# Substitution by substitution: a nanobody against a phage DnaA-like domain

The starting design was a 122-residue nanobody with all three CDR loops resting on a mostly helical surface. Its target was a chromosomal replication initiator DnaA C-terminal domain-containing protein from Caudoviricetes, possibly just one domain of it.

Target sequence: MNCQKLKNDFINMKDKTLKEVCDILRKYDMNWEISLSYFVAGLFGVDRADMLSKDRSKDIVYARWFYWYVLREVCKKDYETIAQEVSIDDAIFVTSSIYQGISNMQELISSNSFYRDKWMIVKSMVSLKKPA

Starting nanobody: QVQLQESGGGLVQAGGSLRLSCAVSGSGIRILFLDWYRQAPGKQRELVASLAGIGDASYADSVKGRFTITRDNAKNTVYLQMNSLKPEDTAVYYCHANVLDRSRGGQVLDYWGQGTQVTVSS

Predicted structure:
Amino acid sequence: MNCQKLKNDFINMKDKTLKEVCDILRKYDMNWEISLSYFVAGLFGVDRADMLSKDRSKDIVYARWFYWYVLREVCKKDYETIAQEVSIDDAIFVTSSIYQGISNMQELISSNSFYRDKWMIVKSMVSLKKPA
Amino acid sequence: QVQLQESGGGLVQAGGSLRLSCAVSGSGIRILFLDWYRQAPGKQRELVASLAGIGDASYADSVKGRFTITRDNAKNTVYLQMNSLKPEDTAVYYCHANVLDRSRGGQVLDYWGQGTQVTVSS
């Protein structure tokens, strides 16, 4: 899969309707477990590299917490595993930071339609992978 | 209503220390970020320290190693411990909170304190 083509098609995902998102996902026959970080970055309209870094811009941090939430809820990973997997090079995230970020995102999803709608898109993506 | 109240500013000699406090009050909120900014006369407001979560502190290069941001979750209070103060640290220091406000439809909002003056004499 061409990473640049994937990144380009996911650009401005935040502005797309549910139908448009589904059409993009079908186009790639998505290996979603490989592409989750690209998908979430696209969904939030942020640079994937920034999302995976220690960048402290609030829009970047919200996308990062959402990505961790997806790893927890969809991939069923525990907090220690997430902390190990998202800590790359000099960007180290401790388990307590993972817990706090996921807890904040859980509150955002439960209380704020912007985040709840994005979570519904993710759940729809996961459902598209199920056999008929 | 969400309110931020700063305290602990004042006049101090170079090399001295001050501890700023910011109490955040309001019901139905979840605090996402707590920050300190400062604004010297004739300059733009700049981020000094930021706290996202418990262990996720960051600092401006000009204050690294001298300033420490901490949070008391039980009191909803953020602190800025300022050590080895220099005359160039003279500014109005502002507390800032980024919060999820459940009483306002789950909006994520920014709130500011009124500021506290810190003056460092040589």

All structures and binding effects here were computed, and none has been tested at the bench. Numbering runs sequentially along each chain rather than by an antibody scheme, and residues are the nanobody's unless marked as the target's.

In CDR1, R30 hydrogen-bonded to target S103 and N104, L32 and F33 lay against target W65, and D35 formed a salt bridge with target K58. In CDR2, D56 paired with target K54 and R56. CDR3 set N98 against target Y62, while L100, R102 and G106 followed the target from E107 to N112.

## A52E/I54E

In CDR2, A52 only grazed target R56, and I54 target Q100. With both glutamates introduced, predicted affinity rose, making this mutant the running best. E52 formed a salt bridge with target R56 and a hydrogen bond with target W65, while D56 traded its bridge to that arginine for a hydrogen bond to target S97. Extra negative charge plausibly suited this basic patch, though neither substitution was tested alone.

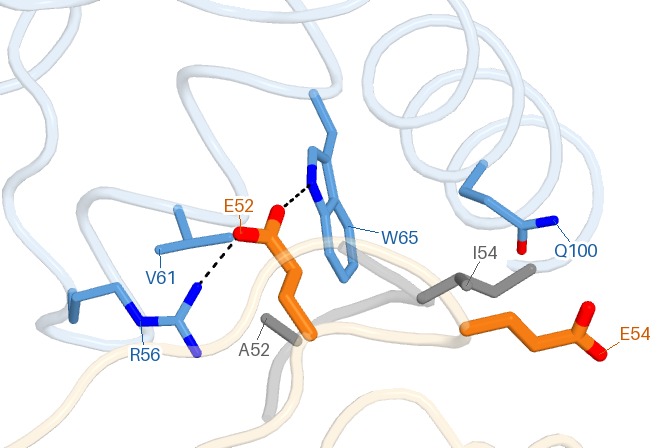
A52E/I54E beside target R56, V61, W65 and Q100, with old side chains gray, new ones orange and target residues blue. Only one of the repeated predictions is pictured each time, with dashes for its possible hydrogen bonds; some don't hold up in repeat predictions, and the text doesn't count them.

## L34M/E52A

L34 had no lasting target contact, whereas E52 engaged target R56 and W65. The predicted interaction was essentially undisturbed by this pair, and the running best stayed. Neither new residue held onto the target, but L32 and F33 gained contact with target Y62. The E52 salt bridge therefore looked dispensable, at least alongside M34.

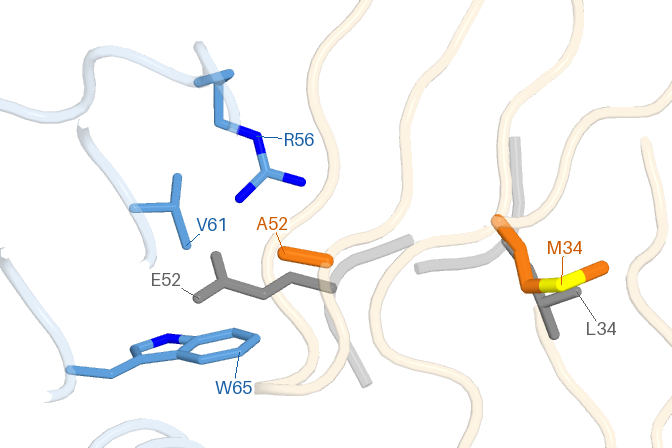
L34M/E52A, shown with target R56, V61 and W65.

## L100K

L100 in CDR3 nestled against target E107, L108 and S111. After L100K, predicted affinity was far lower, and the mutant could not be placed reliably on the target. Despite the nearby glutamate, this spot probably needs a nonpolar side chain, since burying a charge is costly.

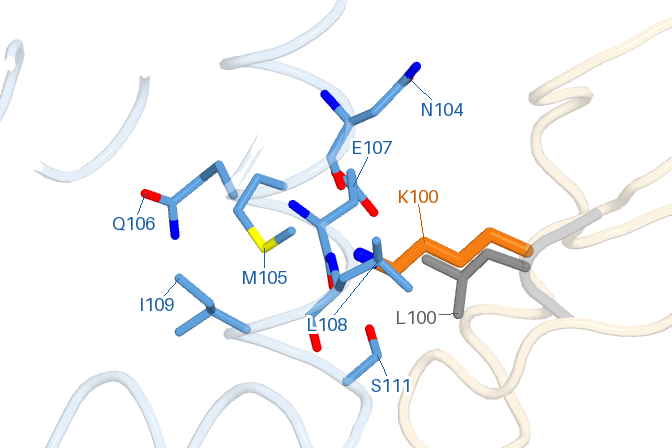
L100K laid onto the earlier pose, near target E107, L108 and S111.

## R30K/S50R

R30 lay along target S103, N104 and E107, hydrogen-bonding to the asparagine, and S50 hydrogen-bonded to target R56. With R30K/S50R introduced, modeled affinity fell. K30 gained a salt bridge to target E107 but lacked the hydrogen bond, and R50 bonded to the backbone of target R56. D110 replaced D35 as the partner of target K58. Adding an arginine beside a basic patch may have hurt.

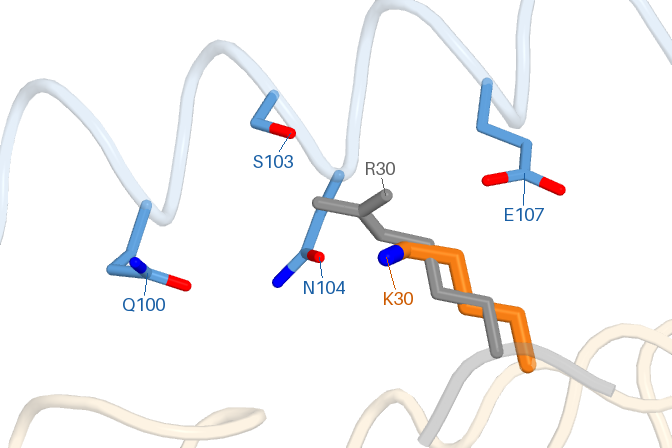
R30K beside target S103, N104 and E107.

## G55V

G55 in CDR2 made no consistent contact. Due to G55V, the predicted interaction was reinforced, and the valine was carried forward. It only brushed target S96, S97 and Q100, so contacts hardly explain the gain. Replacing a flexible glycine may have steadied the loop.

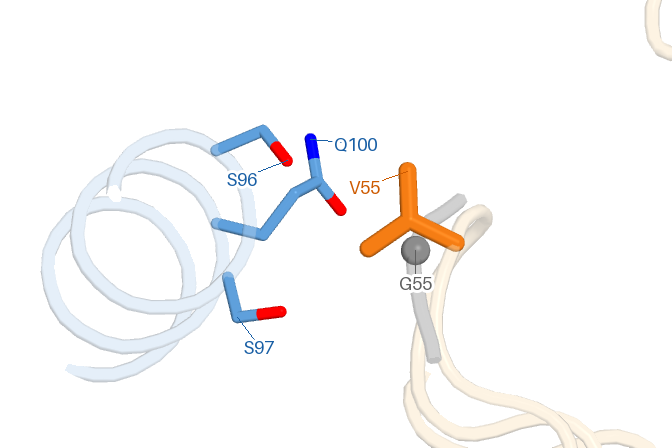
G55V near target S96, S97 and Q100.

## E52Q/D110W

E52 touched target R56, V61 and W65, while D110 had no regular partner. After E52Q/D110W, expected affinity was lower. Q52 hydrogen-bonded to the backbone of target R56, and W110 leaned on target K58, which N98 no longer touched. The bulky tryptophan may have unsettled CDR3, but the two effects cannot be separated.

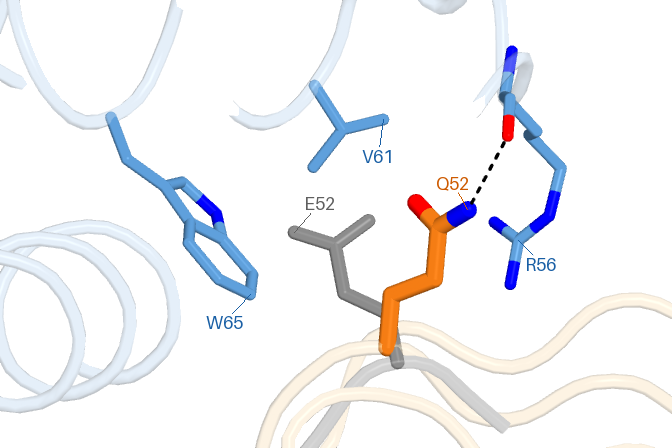
E52Q beside target R56, V61 and W65.

## L32M/E52L

L32 rested on target W65 and N104, and E52 bridged to target R56. With both replaced, computed affinity held about steady, and neither substitution was kept. M32 additionally reached target Y62 and L108, and L52 lay against target R56 and V61. New nonpolar contacts may have offset the lost salt bridge and F33's reduced packing.

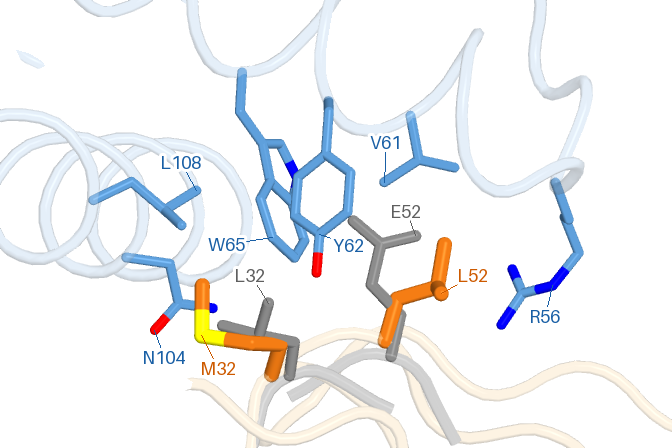
L32M/E52L among target R56, V61, Y62, W65, N104 and L108.

## A57R/G106L

A57 skimmed target R56, and the backbone of G106 hydrogen-bonded to target N112. Due to this pair, the predicted interaction was severely undermined, and no trustworthy binding arrangement emerged. Repulsion between arginines is one possible cause, and a CDR3 turn that needs glycine is another.

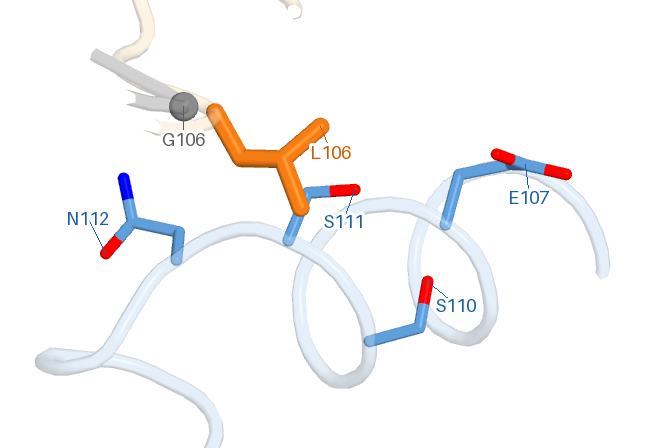
G106L laid onto the earlier pose, near target E107, S110, S111 and N112.

## V108I/L109V

V108 lightly touched target Y62, L108 and N112, while L109 made no stable contact. After V108I/L109V, predicted affinity was higher, and both joined the running best. I108 settled against target Y62, L108 and Y115, and E54 gained a backbone hydrogen bond with target Q100. V109 stayed uninvolved, so better filling of the hydrophobic patch by isoleucine is the likelier, though unproven, explanation.

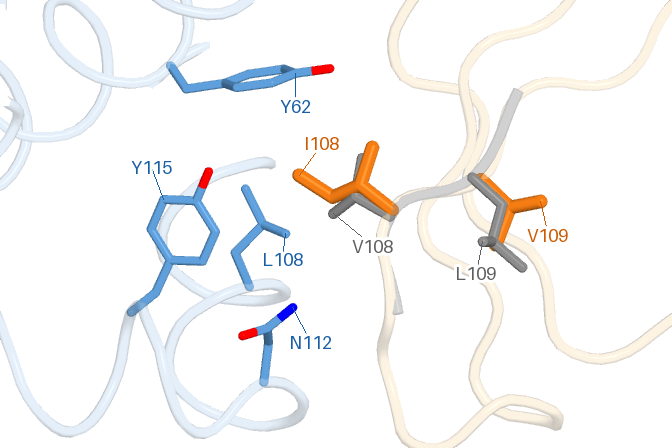
V108I/L109V with target Y62, L108, N112 and Y115.

## S58P/I108L

S58 sat against target R56, and I108 against target Y62, L108 and Y115. With S58P/I108L introduced, modeled affinity fell sharply. Both new residues kept those partners, but backbone hydrogen bonds vanished between E54 and target Q100 and between D56 and target R56. Proline may have distorted CDR2, although leucine's different branching could also have mattered.

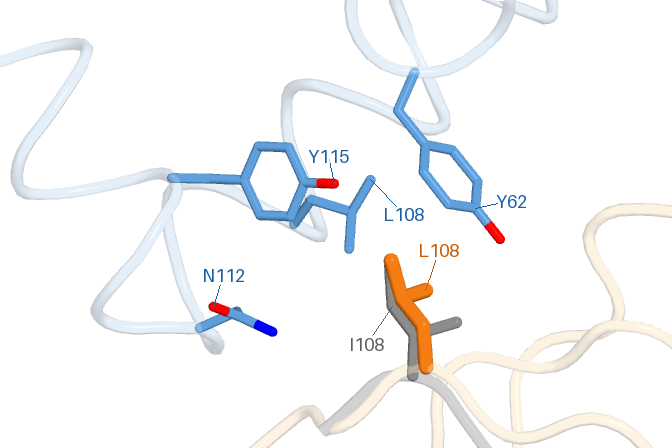
I108L beside target Y62, L108 and Y115.

## D35E/N98Q

D35 paired with target K58, while N98 touched that lysine and hydrogen-bonded to target Y62. Due to D35E/N98Q, the computed interaction was strengthened, giving a new running best. Each side chain grew by one methylene and kept its contacts. L32 and F33 now also reached target Y62, and R102 hydrogen-bonded to target S111. The extra length perhaps let the neighboring loops seat better.

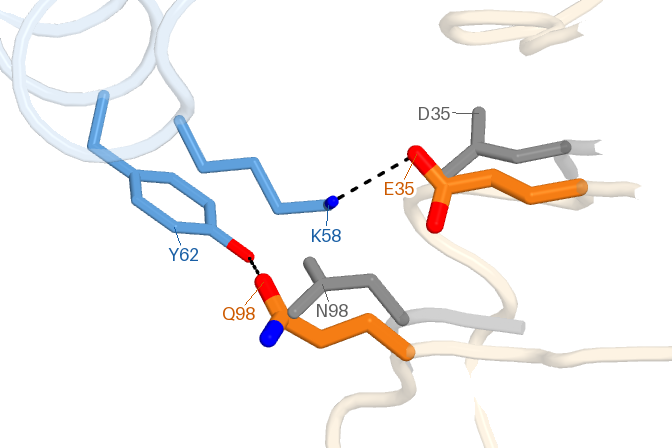
D35E/N98Q beside target K58 and Y62.

## E54T/G105H

E54 rested on target Q100, and G105 just reached target S111. After E54T/G105H, predicted affinity was about the same, so the running best stood. T54 hydrogen-bonded to target Q100, while H105 remained marginal. Such bonds may gain little when they merely replace bonds to water.

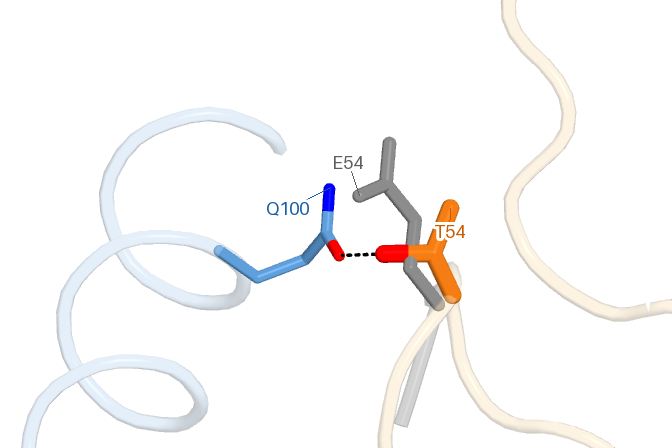
E54T beside target Q100.

## E52H/G106K

E52 made polar contacts with target R56 and W65, and G106 with target N112. With E52H/G106K introduced, expected affinity dropped steeply. Those polar contacts disappeared, leaving H52 against target V61 and W65, and K106 against target S111. L100, R102 and I108 also lost contacts. Since position 52 had tolerated other residues, disruption of CDR3 seems the likelier cause.

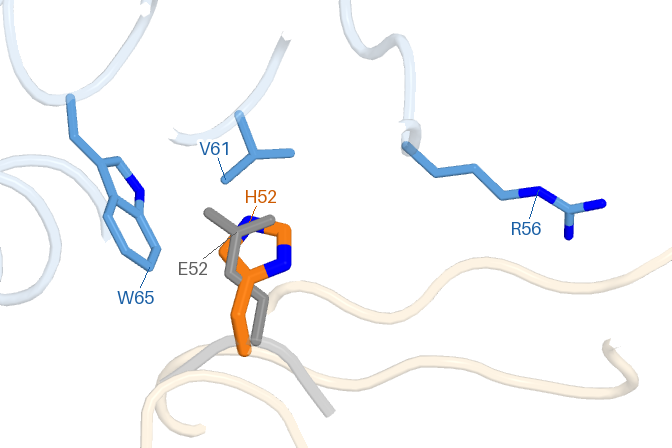
E52H beside target R56, V61 and W65.

## A57G/I108A

A57 was in slight contact with target R56, while I108 covered target Y62, L108 and Y115. Due to these truncations, the predicted interaction was greatly weakened. G57 had no lasting contact, A108 only grazed target Y62, and L100 and R102 let go of target S111. Uncovering the hydrophobic patch probably hurt, and glycine may have loosened CDR2.

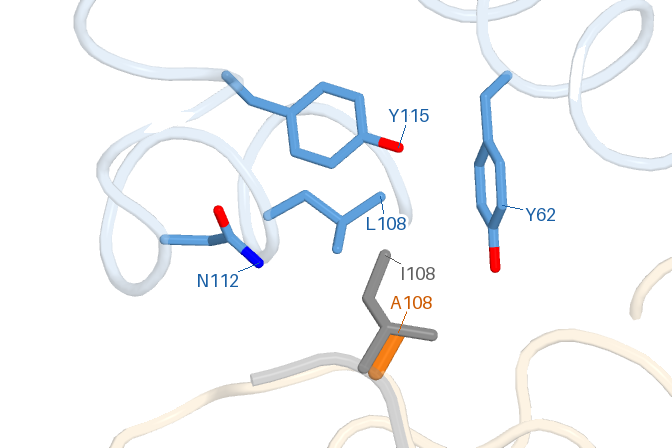
I108A near target Y62, L108 and Y115.

## F33Y/D56G

F33 sat among target K58, V61, Y62 and W65, and D56 hydrogen-bonded to target R56 and S97. After F33Y/D56G, modeled affinity was much lower. Y33 lost target V61 and W65, while G56 kept only the backbone bond to target R56. The added hydroxyl may have fitted poorly in this largely nonpolar site, or CDR2 may have become too flexible.

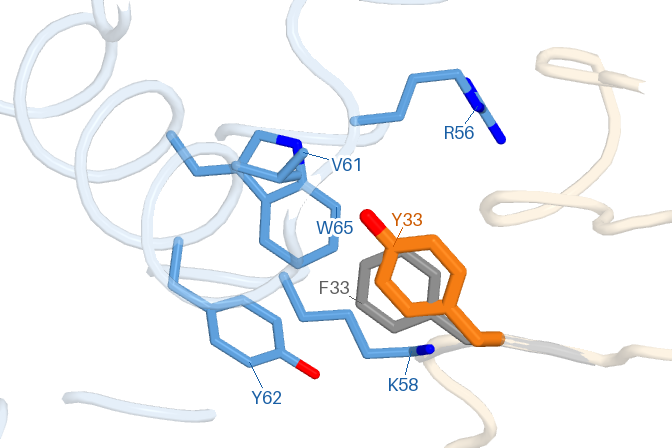
F33Y among target K58, V61, Y62 and W65.

## E52Q/L100F

E52 bonded to target R56 and W65, and L100 contacted target E107, L108 and S111. With E52Q/L100F introduced, predicted affinity fell a long way. Q52 kept its nonpolar contacts but lost both polar ones, and D56 released target S97. F100 retained leucine's partners, though its ring may have fitted less well. Glutamine could equally be responsible, since both mutants carrying it at 52 fared worse.

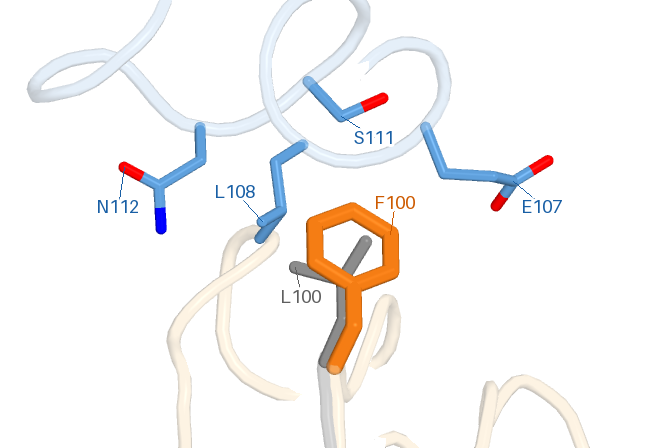
L100F beside target E107, L108 and S111.

## A57L/I108K

A57 lay at the fringe of target R56, and I108 occupied the patch of target Y62, L108 and Y115. Due to A57L/I108K, the computed interaction was undermined. L57 stayed peripheral, K108 kept the patch and hydrogen-bonded to target Y115, and D56 regained its salt bridge to target R56. These contacts do not explain the decline, but partly burying a charge might.

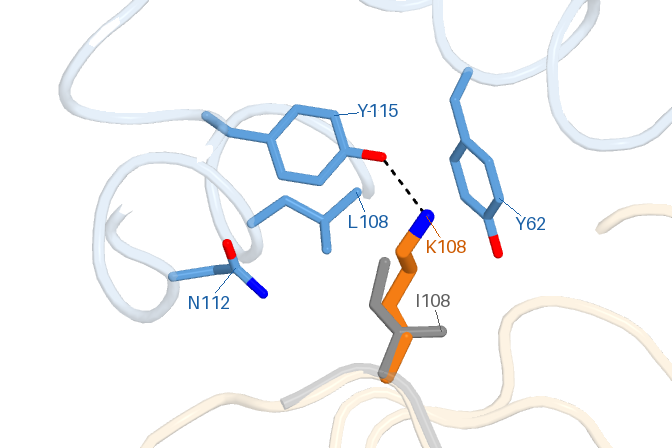
I108K beside target Y62, L108 and Y115.

## F33V/I108L

F33 spanned target K58, V61, Y62 and W65, while I108 met target Y62, L108 and Y115. After F33V/I108L, predicted affinity was far lower. V33 fell short of target V61 and W65, the new leucine missed target Y115, and E52 lost target W65. Poorer filling of both nonpolar sites is a plausible reason.

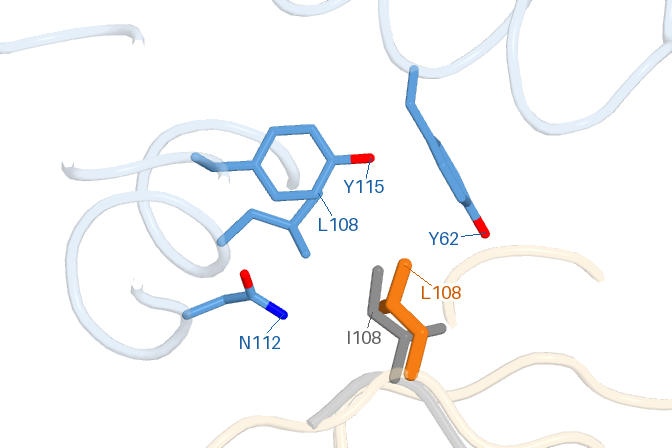
I108L with target Y62, L108, N112 and Y115.

## The overall best: D35E/A52E/I54E/G55V/N98Q/V108I/L109V

The running best established by D35E/N98Q finished on top. Its interface was modeled with confidence, and it was predicted to bind far better than the start.

Final nanobody: QVQLQESGGGLVQAGGSLRLSCAVSGSGIRILFLEWYRQAPGKQRELVASLEGEVDASYADSVKGRFTITRDNAKNTVYLQMNSLKPEDTAVYYCHAQVLDRSRGGQIVDYWGQGTQVTVSS

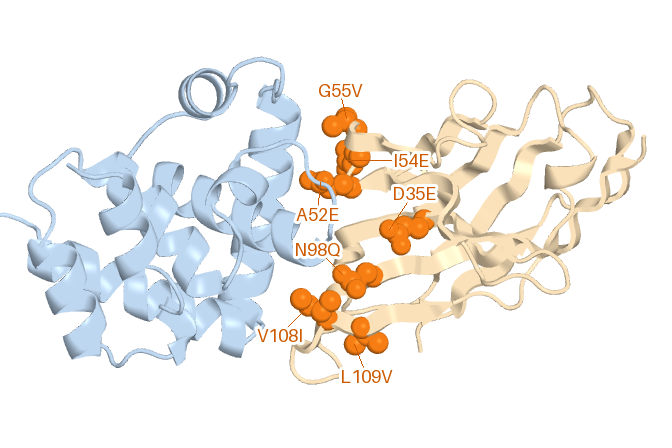
The final complex, with the target pale blue, the nanobody pale orange and side chains that differ from the start as orange spheres.

## What this target wants

The predictions favor closely fitted nonpolar side chains: phenylalanine at 33 against target V61, Y62 and W65, leucine at 100 beside target L108, and isoleucine at 108 reaching target Y115. Around them, they favor arginine at 30 for target N104, glutamate at 35 and glutamine at 98 for target K58 and Y62, and glycine at 106 for the backbone bond to target N112.

In CDR2, they favor valine at 55 within an acidic loop facing target R56. Positions 52 and 54 were more forgiving, with alanine or leucine at the former and threonine at the latter appearing in mutants of similar predicted affinity.

The predictions argue most directly against lysine at 100. From paired substitutions, and so less certainly, they also discourage replacing F33 or G106, shrinking, rebranching or charging I108, and placing proline at 58.